Nanobody substitutions against a 2'-5' RNA ligase related enzyme

The target is a 2'-5' RNA ligase related enzyme from Thermoproteus tenax.

Target sequence: MEGFRPVKPHITLLKLRRPIETTVSARRFLATLGEVVILPSRSKPRFIALEAKPYSDFLSLRRALEVAVGGSLEERYIEFRPHATLYSVRLKRPSEDELEPALREAASLRGFSFEVREVHLVDTTGGEYKSLRSIKLA

Starting nanobody, numbered sequentially along the chain: QVQLQESGGGLVQPGGSLRLSCAASGSILNVNSVGWYRQAPGKQREPVAISRIGFGILYAEPVKGRFTISRDNAQNKVYLQMNSLKPEDTAVYYCWLFDRKAKTDSWGQGTQVTVSS

Here is the predicted structure of the unmutated complex.
């Protein structure tokens, strides 16, 4: 799919105004990739992603991180929807015939499970995801 | 649309090994995504191993370190090497690919793998 570029799979928990050194106490948990979603919306498709479940474990992790980073938070997402981003949409206005196959290909990861073992502070200013540090979960 | 045929399934004791093969009816050079899924009795089909251009190879947590997916573009084949097999691996295994020309996925008919002591 020429109009749909793979990105390094990642799940964004928070966005920070600046780097911060902190610790967090949170437990490891098993996560599963769910249904395909288009972000921010189907009418403005910028990314193709999979839901990351369960919502409750990701929400708890996010809440612990919010406390740990305090005033360093940047403007939050409109709604917390834990997701793993898979493709960036390179087409300005993809047709349904272009979009549907990309969604079907992305859906192949539905049902994959993985253990959430650490969180990373990531610098994206260089056009790549560069992990600056990590915090292991208990 | 590319047609897929699995082979290599069978009955094996715990701790044993099997190598599954998937023959494609046409070229897989333009195939971005290939993989193996499995369906155990009473369960939904689940991904086992998927190889995607740009992502590398993803393995389901229960099979990491034991299973290896590979592909041979020249012979239009996809393989799943399964080592250290466990009874929990008992399932019908399906070869899968996403056909970019047809803009849809293709599935094999499946091959039974039974791991029994």
């Amino acid at each position: 799919m020429e109009g749909f570029r793979p990105v390094k799979p990642h799940i964004t928990l928070l966005k920070l105004r600046r780097p911060i050194e902190t610790t967090v106490s949170a437990r490891r948990f098993l996560a599963t990739l769910g249904e395909v979603v288009i972000l921010p919306s189907r009418s403005k498709p910028r990314f193709i992603a999979l839901e990351a479940k369960p919502y409750s474990d990701f929400l708890s992790l996010r809440r612990a991180l919010e406390v740990a980073v305090g005033g360093s938070l940047e403007e939050r997402y409109i709604e917390f929807r834990p997701h793993a981003t898979l493709y960036s949409v390179r087409l300005k206005r993809p047709s349904e015939d272009e979009l549907e196959p990309a969604l079907r290909e992305a859906a192949s990861l539905r049902g994959f499970s993985f253990e959430v073992r650490e969180v990373h502070l990531v610098d994206t200013t260089g056009g790549e995801y560069k992990s600056l540090r990590s915090i292991k979960l208990a | 649309q590319v047609q897929l045929q699995e082979s290599g399934g069978g009955l094996v004791q715990p701790g044993g090994s099997l190598r599954l093969s998937c023959a494609a009816s046409g070229s897989i050079l333009n195939v971005n995504s290939v993989g193996w899924y499995r369906q155990a009795p009473g369960k939904q089909r689940e991904p086992v191993a998927i190889s995607r251009i740009g992502f590398g190879i993803l393995y389901a947590e229960p099979v990491k370190g034991r299973f290896t997916i590979s592909r041979d573009n020249a012979q239009n084949k996809v393989y799943l090497q399964m080592n250290s097999l466990k009874p929990e691996d008992t399932a019908v295994y399906y070869c899968w690919l996403f056909d970019r020309k047809a803009k849809t996925d293709s599935w094999g008919q499946g091959t039974q793998v039974t791991v029994s002591s």

All structures and binding effects here are predicted by computation, and none has been measured.

Variant 1. What happens when the binder has valine in place of Ile50 in CDR2 and phenylalanine in place of Arg100 in CDR3?

Result: The modelled interface improves. Arg100 met only the target's Met1, whereas the new ring also lies against Phe4, Pro101 and Ala102, a nonpolar patch that plausibly suits it. Val50 keeps the target's Leu109 and Phe112 but loses Ser108. The substitutions share the credit, and both enter the baseline.

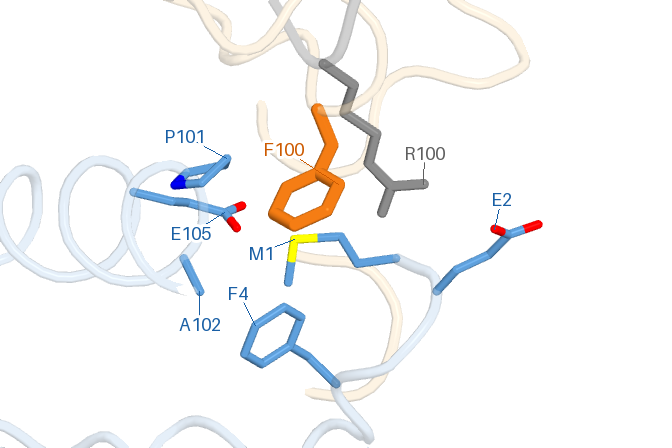
Phenylalanine in place of Arg100 near target Met1, Phe4, Pro101 and Ala102, with the old side chain gray, the new one orange and target residues blue. Each close-up shows one of several predicted models, with close polar atoms joined by dashes; the text follows the consensus of the predictions, so the two can differ.

Variant 2. How does leucine in place of Phe98, in CDR3, fare?

Result: Predicted affinity falls. Phenylalanine rests against Pro101, Arg104 and Glu105 on a target helix. The smaller leucine loses Pro101, which may explain the cost. Phe98 stays.

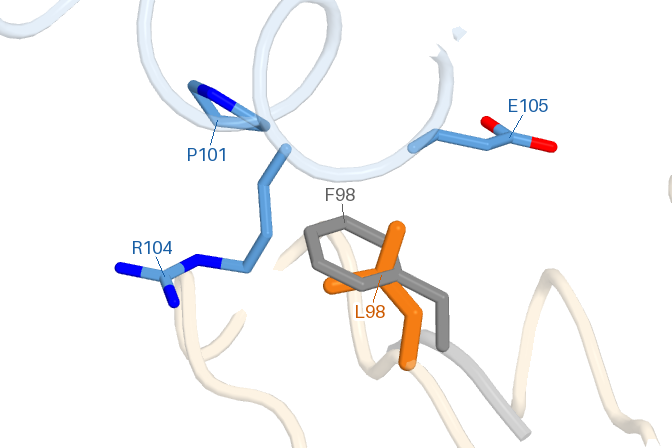
Leucine in place of Phe98 beside target Pro101, Arg104 and Glu105.

Variant 3. What about glutamate in place of Arg52 and threonine in place of Ile53, both in CDR2?

Result: The pair is predicted to be severely damaging, and the model cannot place the binder reliably. Arg52 lay against the target's Leu86, and Ile53 only grazed its Pro6. Reversing a charge near the target's Glu105 could cause repulsion, although neither substitution is tested alone.

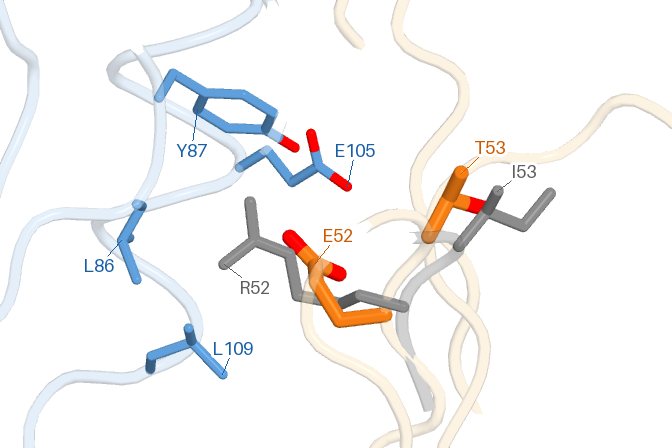
Glutamate at 52 and threonine at 53, laid onto the earlier pose, with target Leu86, Tyr87, Glu105 and Leu109.

Variant 4. What follows from valine in place of Phe55, in CDR2?

Result: Predicted affinity rises sharply. Phenylalanine contacted the target's Pro6, Val7 and Pro9, while valine contacts Pro6 and Lys8. A compact side chain may let the binder sit more comfortably against this stretch. Val55 joins the baseline.

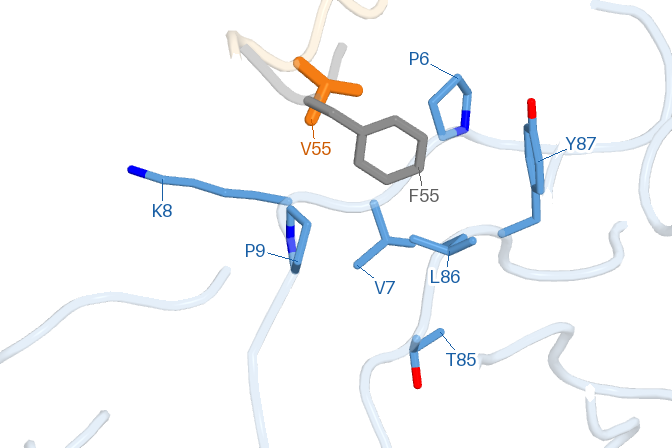
Valine in place of Phe55 beside target Pro6 through Pro9.

Variant 5. Can the binder take isoleucine in place of Val50, valine in place of Ile53, lysine in place of Phe100 and serine in place of Thr104?

Result: The modelled interface deteriorates badly. Lys100 keeps only Met1 of the target's nonpolar patch, and Ile50 trades the target's Phe112 for Ser108. Val53 and Ser104 make only glancing contact. The binder's Arg52 also loses a hydrogen bond to the target's Val7 backbone. Losing the ring is a likely contributor, but it is not isolated here.

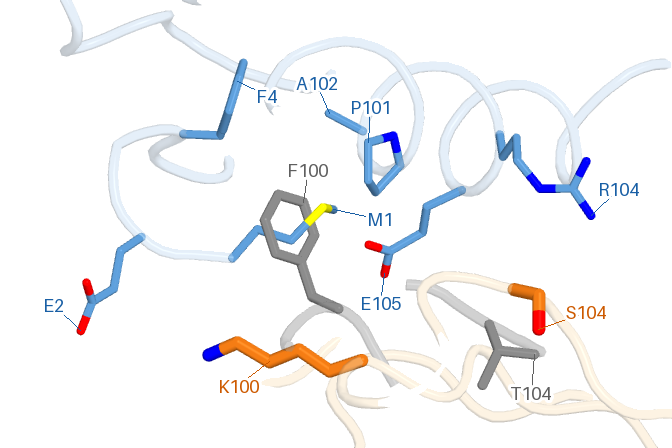
Lysine at 100 and serine at 104, with target Met1, Phe4, Pro101 and Arg104.

Variant 6. What comes of glycine in place of Asn30 and aspartate in place of Asn32 in CDR1, with isoleucine in place of Leu58 in CDR2 and tryptophan in place of Phe100?

Result: The predicted effect is negative. Trp100 keeps the patch and adds the target's Tyr87 and Glu105, while Ile58 adds Leu109. Asp32 loosens against the target's Met1, and position 30 has no lasting contact either way. The binder's Arg52 exchanges its bonds to the target's Val7 and Leu86 backbone for side-chain partners, Tyr87 and Glu105, which may be a poor trade.

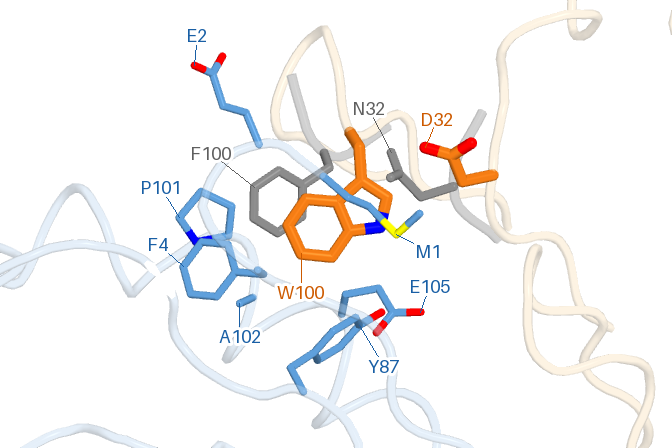
Tryptophan at 100 and aspartate at 32, with target Met1, Phe4, Tyr87 and Glu105.

Variant 7. Does asparagine in place of Tyr59, in CDR2, matter?

Result: This variant is less likely to bind, by the model. Both residues merely brush the target's Phe112 and Ser113, so the contacts do not explain the difference.

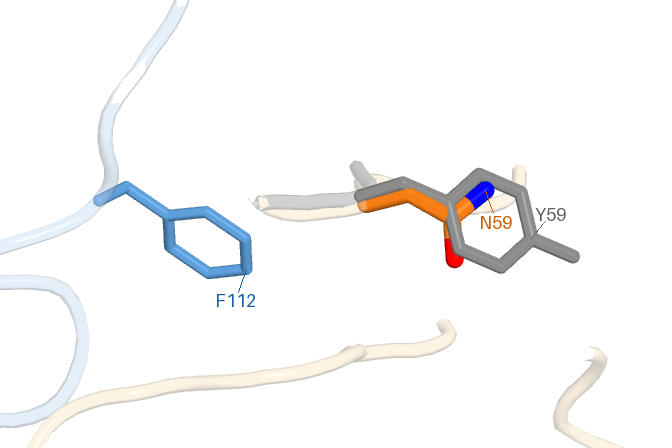
Asparagine in place of Tyr59 near target Phe112.

Variant 8. How does the binder respond to tryptophan in place of Val55?

Result: Predicted affinity falls steeply. Tryptophan leaves the target's Pro6 and Lys8, reaches Pro9, Leu33, Ala84, Leu86 and Leu109, and hydrogen-bonds to the Val7 backbone. Meanwhile the binder's Arg52 loses its bonds to the target's Val7 and Leu86 backbone. The bulky ring seems to win its contacts by displacing more useful ones, so Val55 stays.

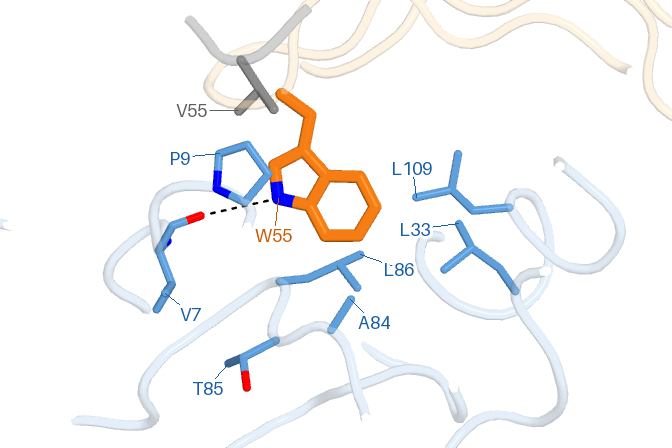
Tryptophan in place of Val55, with the old binder laid onto the new pose, among target Val7, Pro9, Leu33 and Leu86.

Variant 9. What does threonine in place of Ile57, in CDR2, do?

Result: It is predicted to be tolerated, with little change. Neither side chain engages the target consistently, which probably explains the indifference. The baseline keeps Ile57.

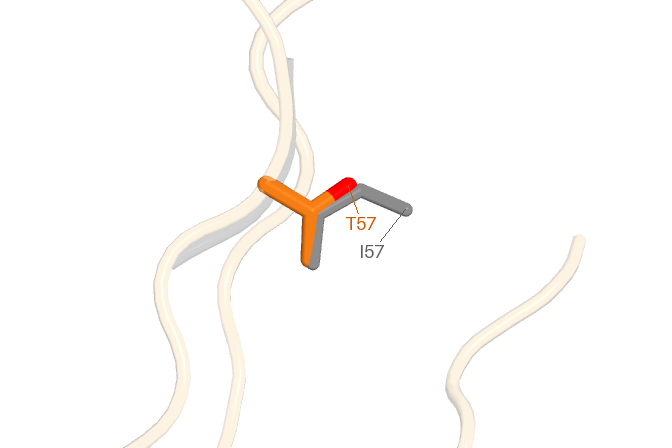
Threonine in place of Ile57, with no target residue close enough to draw.

Variant 10. On the present baseline, what is the effect of leucine in place of Phe98?

Result: Predicted affinity holds about level. This time leucine keeps the target's Pro101 and Glu105 and lets go of Arg104, while the binder's Arg52 gains a salt bridge to Glu105. Comparison with variant 2 suggests that the cost depends on the surrounding design. The substitution is not adopted here.

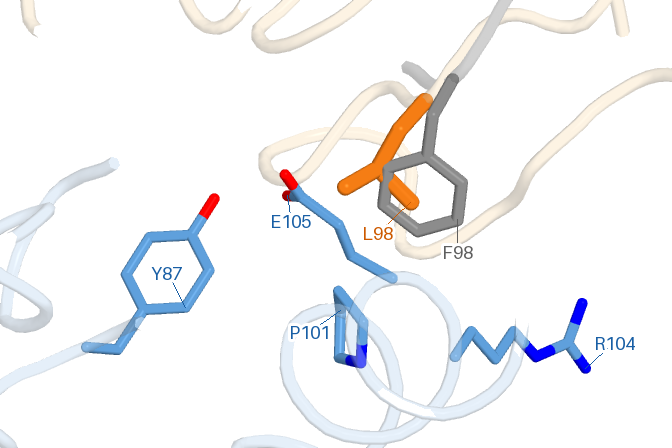
Leucine in place of Phe98 with target Tyr87, Pro101, Arg104 and Glu105.

Variant 11. What if the binder has isoleucine in place of Val50, phenylalanine in place of Val55, asparagine in place of Asp99 in CDR3 and leucine in place of Phe100?

Result: The predicted effect is strongly negative, with no trustworthy binding arrangement. Asp99 had no regular target partner, but the other residues all did. Restoring bulk at 55 and removing the ring at 100 are both plausible causes.

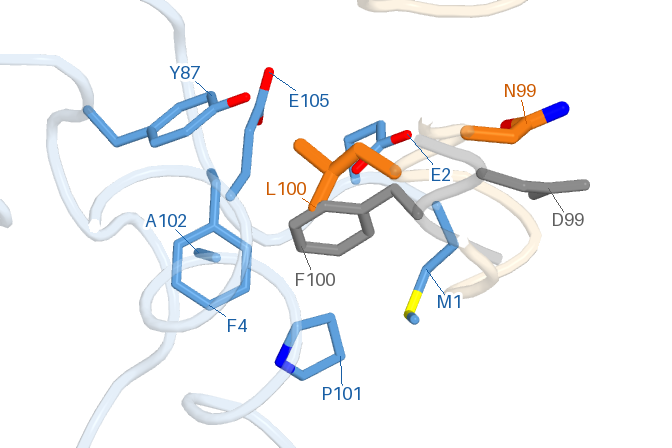
Leucine at 100 and asparagine at 99, with target Met1, Phe4, Tyr87 and Pro101.

Variant 12. What results from serine in place of Asn30 and phenylalanine in place of Val34 in CDR1, plus leucine in place of Phe98 and serine in place of Asp105 in CDR3?

Result: The combination is predicted to be advantageous. The binder's Asp105 only skimmed the target's Ser108, whereas Ser105 hydrogen-bonds to the target's Arg104. Leu98 retains just the target's Glu105, with which the binder's Arg52 forms a salt bridge. Positions 30 and 34 stay clear of the target. The serine's bond may help, but its share is unknown. All four enter the baseline.

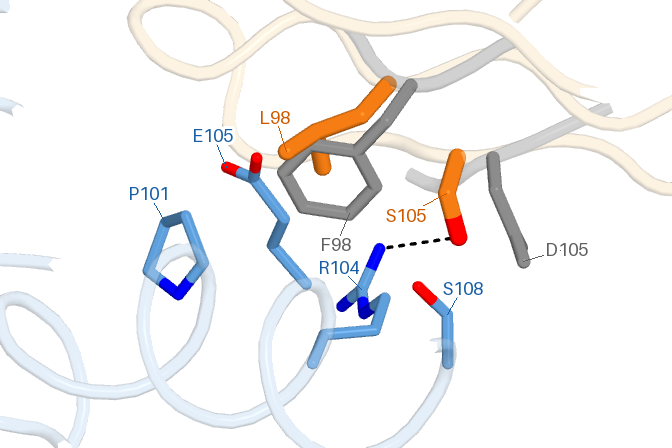
Leucine at 98 and serine at 105, with target Pro101, Arg104, Glu105 and Ser108.

Variant 13. How do tryptophan in place of Tyr59 and aspartate in place of Trp96, in CDR3, work together?

Result: The modelled interface deteriorates. Asp96 forms a salt bridge with the target's Arg104 but gives up the ring's contact with Glu105 and Ser108. The binder's Lys103 also loses the target's Asp97 and Pro101, while position 59 remains peripheral. The new charge pair apparently fails to offset these losses.

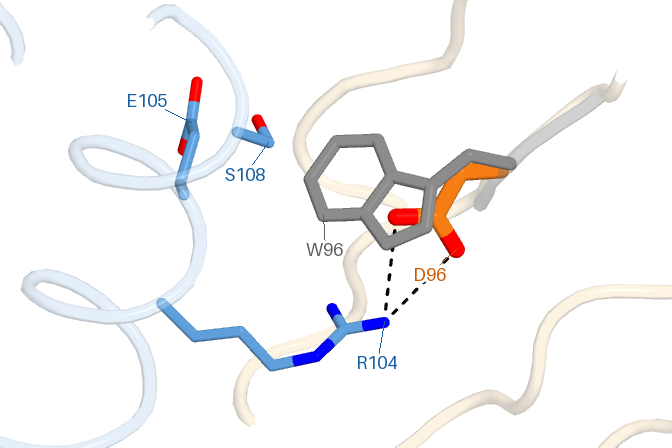
Aspartate in place of Trp96 beside target Arg104, Glu105 and Ser108.

Variant 14. What about phenylalanine in place of Tyr59?

Result: The predicted effect is neutral. The light contact with the target's Phe112 and Ser113 persists, so the hydroxyl seems dispensable. Given the cost of asparagine, the ring may matter, perhaps within the binder itself. Tyr59 stays.

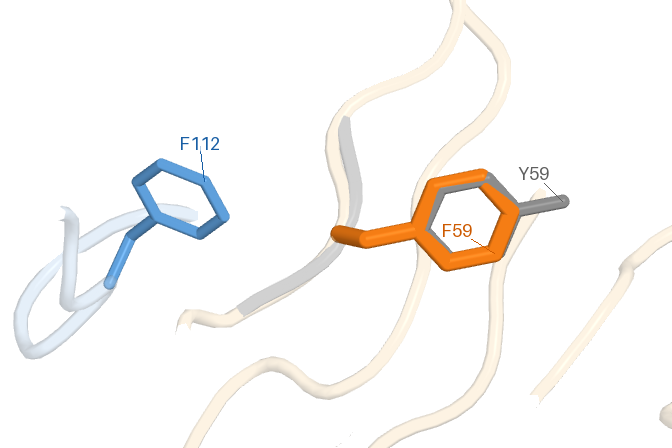
Phenylalanine in place of Tyr59 near target Phe112.

Variant 15. What happens with valine in place of Asn32, lysine in place of Arg52, arginine in place of Tyr59 and valine in place of Phe100?

Result: The binder is far less likely to bind, by the model, which finds no dependable pose. Lysine keeps the charge at 52 but probably cannot match arginine's simultaneous bonds to the target's Val7, Leu86 and Glu105. Asn32's contact with the target's Met1 and Phe100's patch are also at stake, so the cause is unresolved.

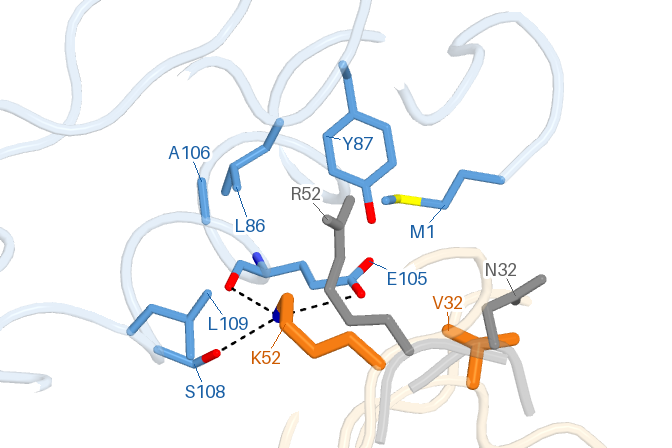
Lysine at 52 and valine at 32, with target Met1, Leu86, Tyr87 and Glu105.

Variant 16. And with tyrosine in place of Arg52, isoleucine in place of Val55, threonine in place of Leu98 and leucine in place of Phe100?

Result: Predicted affinity falls drastically, and the binder's placement becomes uncertain. Tyrosine cannot form the salt bridge to the target's Glu105, and leucine would likely cover less of the nonpolar patch. The roles of Ile55 and Thr98 cannot be separated out.

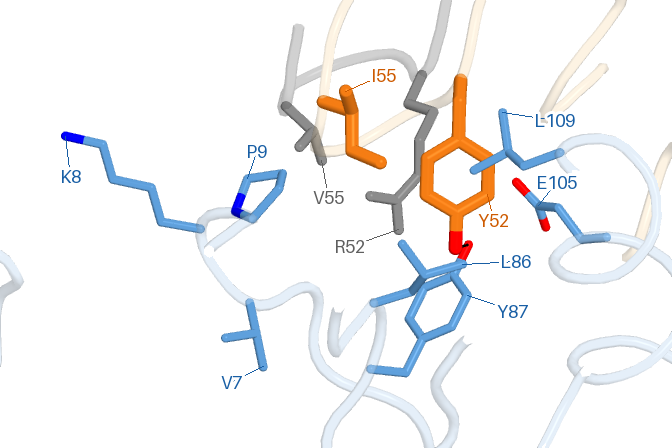
Tyrosine at 52 and isoleucine at 55, with target Val7, Lys8, Leu86 and Glu105.

Variant 17. What is the effect of threonine in place of Asn32, phenylalanine in place of Tyr59, isoleucine in place of Leu98 and glutamate in place of Lys103 in CDR3?

Result: The modelled interface deteriorates greatly. Glu103 loses lysine's salt bridge to the target's Asp97 and brings a negative charge toward an acidic stretch. Ile98 shifts from the target's Glu105 to Pro101 and Arg104, and Thr32 scarcely reaches its Met1. Phe59 was tolerated alone, so suspicion falls on the others, particularly the charge reversal.

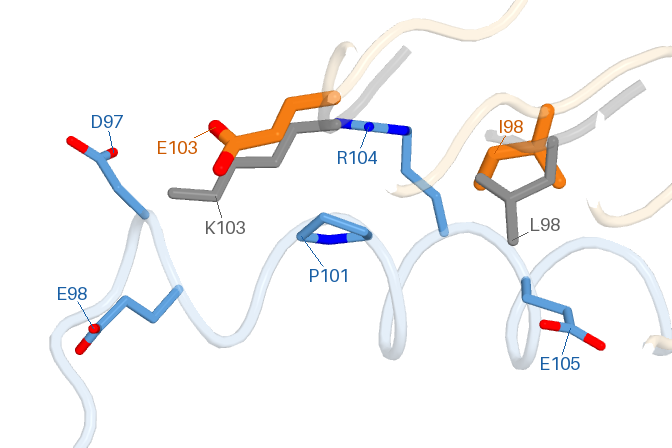
Glutamate at 103 and isoleucine at 98, with target Asp97, Glu98, Pro101, Arg104 and Glu105.

Variant 18. What does arginine in place of Phe100 do by itself?

Result: It is predicted to be highly damaging. Arginine gains a salt bridge to the target's Glu105 but abandons Met1, Phe4, Tyr87, Pro101 and Ala102. The binder's Arg52 and Lys103 also lose their bonds to the target's Val7 and Asp97, respectively. This isolated change supports the idea that the ring drove the gain in variant 1.

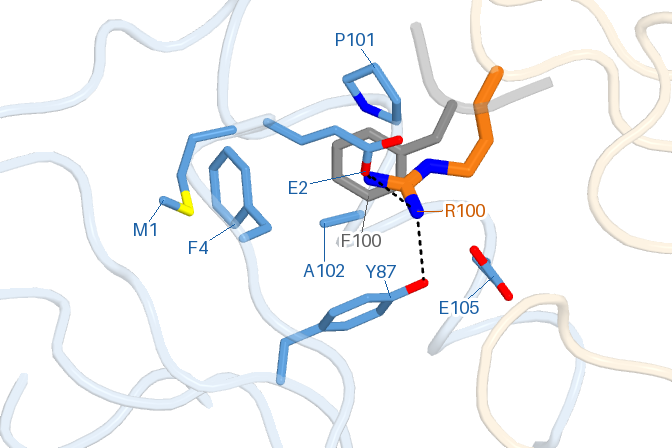
Arginine in place of Phe100, with target Met1, Phe4, Tyr87, Pro101, Ala102 and Glu105.

The best design is variant 12, which has a confidently modelled interface and is predicted to bind far better than the start. It carries Ser30, Phe34, Val50, Val55, Leu98, Phe100 and Ser105.

Final sequence: QVQLQESGGGLVQPGGSLRLSCAASGSILSVNSFGWYRQAPGKQREPVAVSRIGVGILYAEPVKGRFTISRDNAQNKVYLQMNSLKPEDTAVYYCWLLDFKAKTSSWGQGTQVTVSS

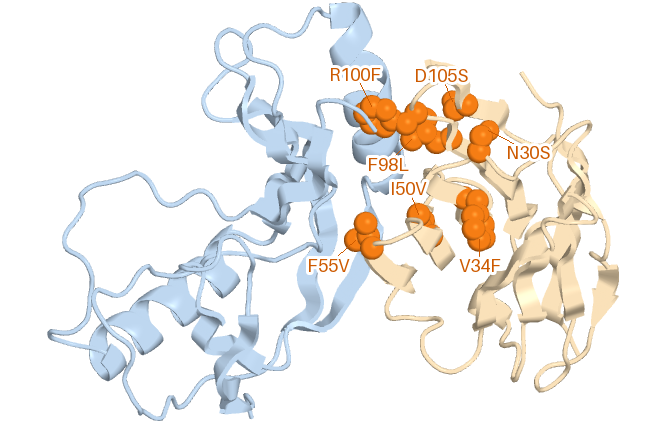
The final complex, with the target pale blue, the binder pale orange and side chains that differ from the start as orange spheres.

Against this target, the predictions most clearly favor phenylalanine at binder position 100, covering the patch around the target's Met1, Phe4 and Pro101, and a compact valine at 55, beside its Pro6 and Lys8. Evidence from combined substitutions also favors keeping Arg52 to link the target's Val7 and Leu86 backbone with Glu105, Lys103 to pair with its Asp97, and Trp96 against its helix. Tyrosine or phenylalanine suits position 59.

In the final model, the binder's Pro47, Val50, Leu58 and Ala60 give nonpolar cover to the target's Leu109 and Phe112. The binder's Tyr37, Glu61 and Ser105 bond to the target's Ser108, Arg117 and Arg104, respectively, though none is tested alone. The predictions argue against large rings at 55, positive charge at 100, acidic residues at 52 or 103, and added contacts that come at the expense of Arg52's bonds to the target backbone.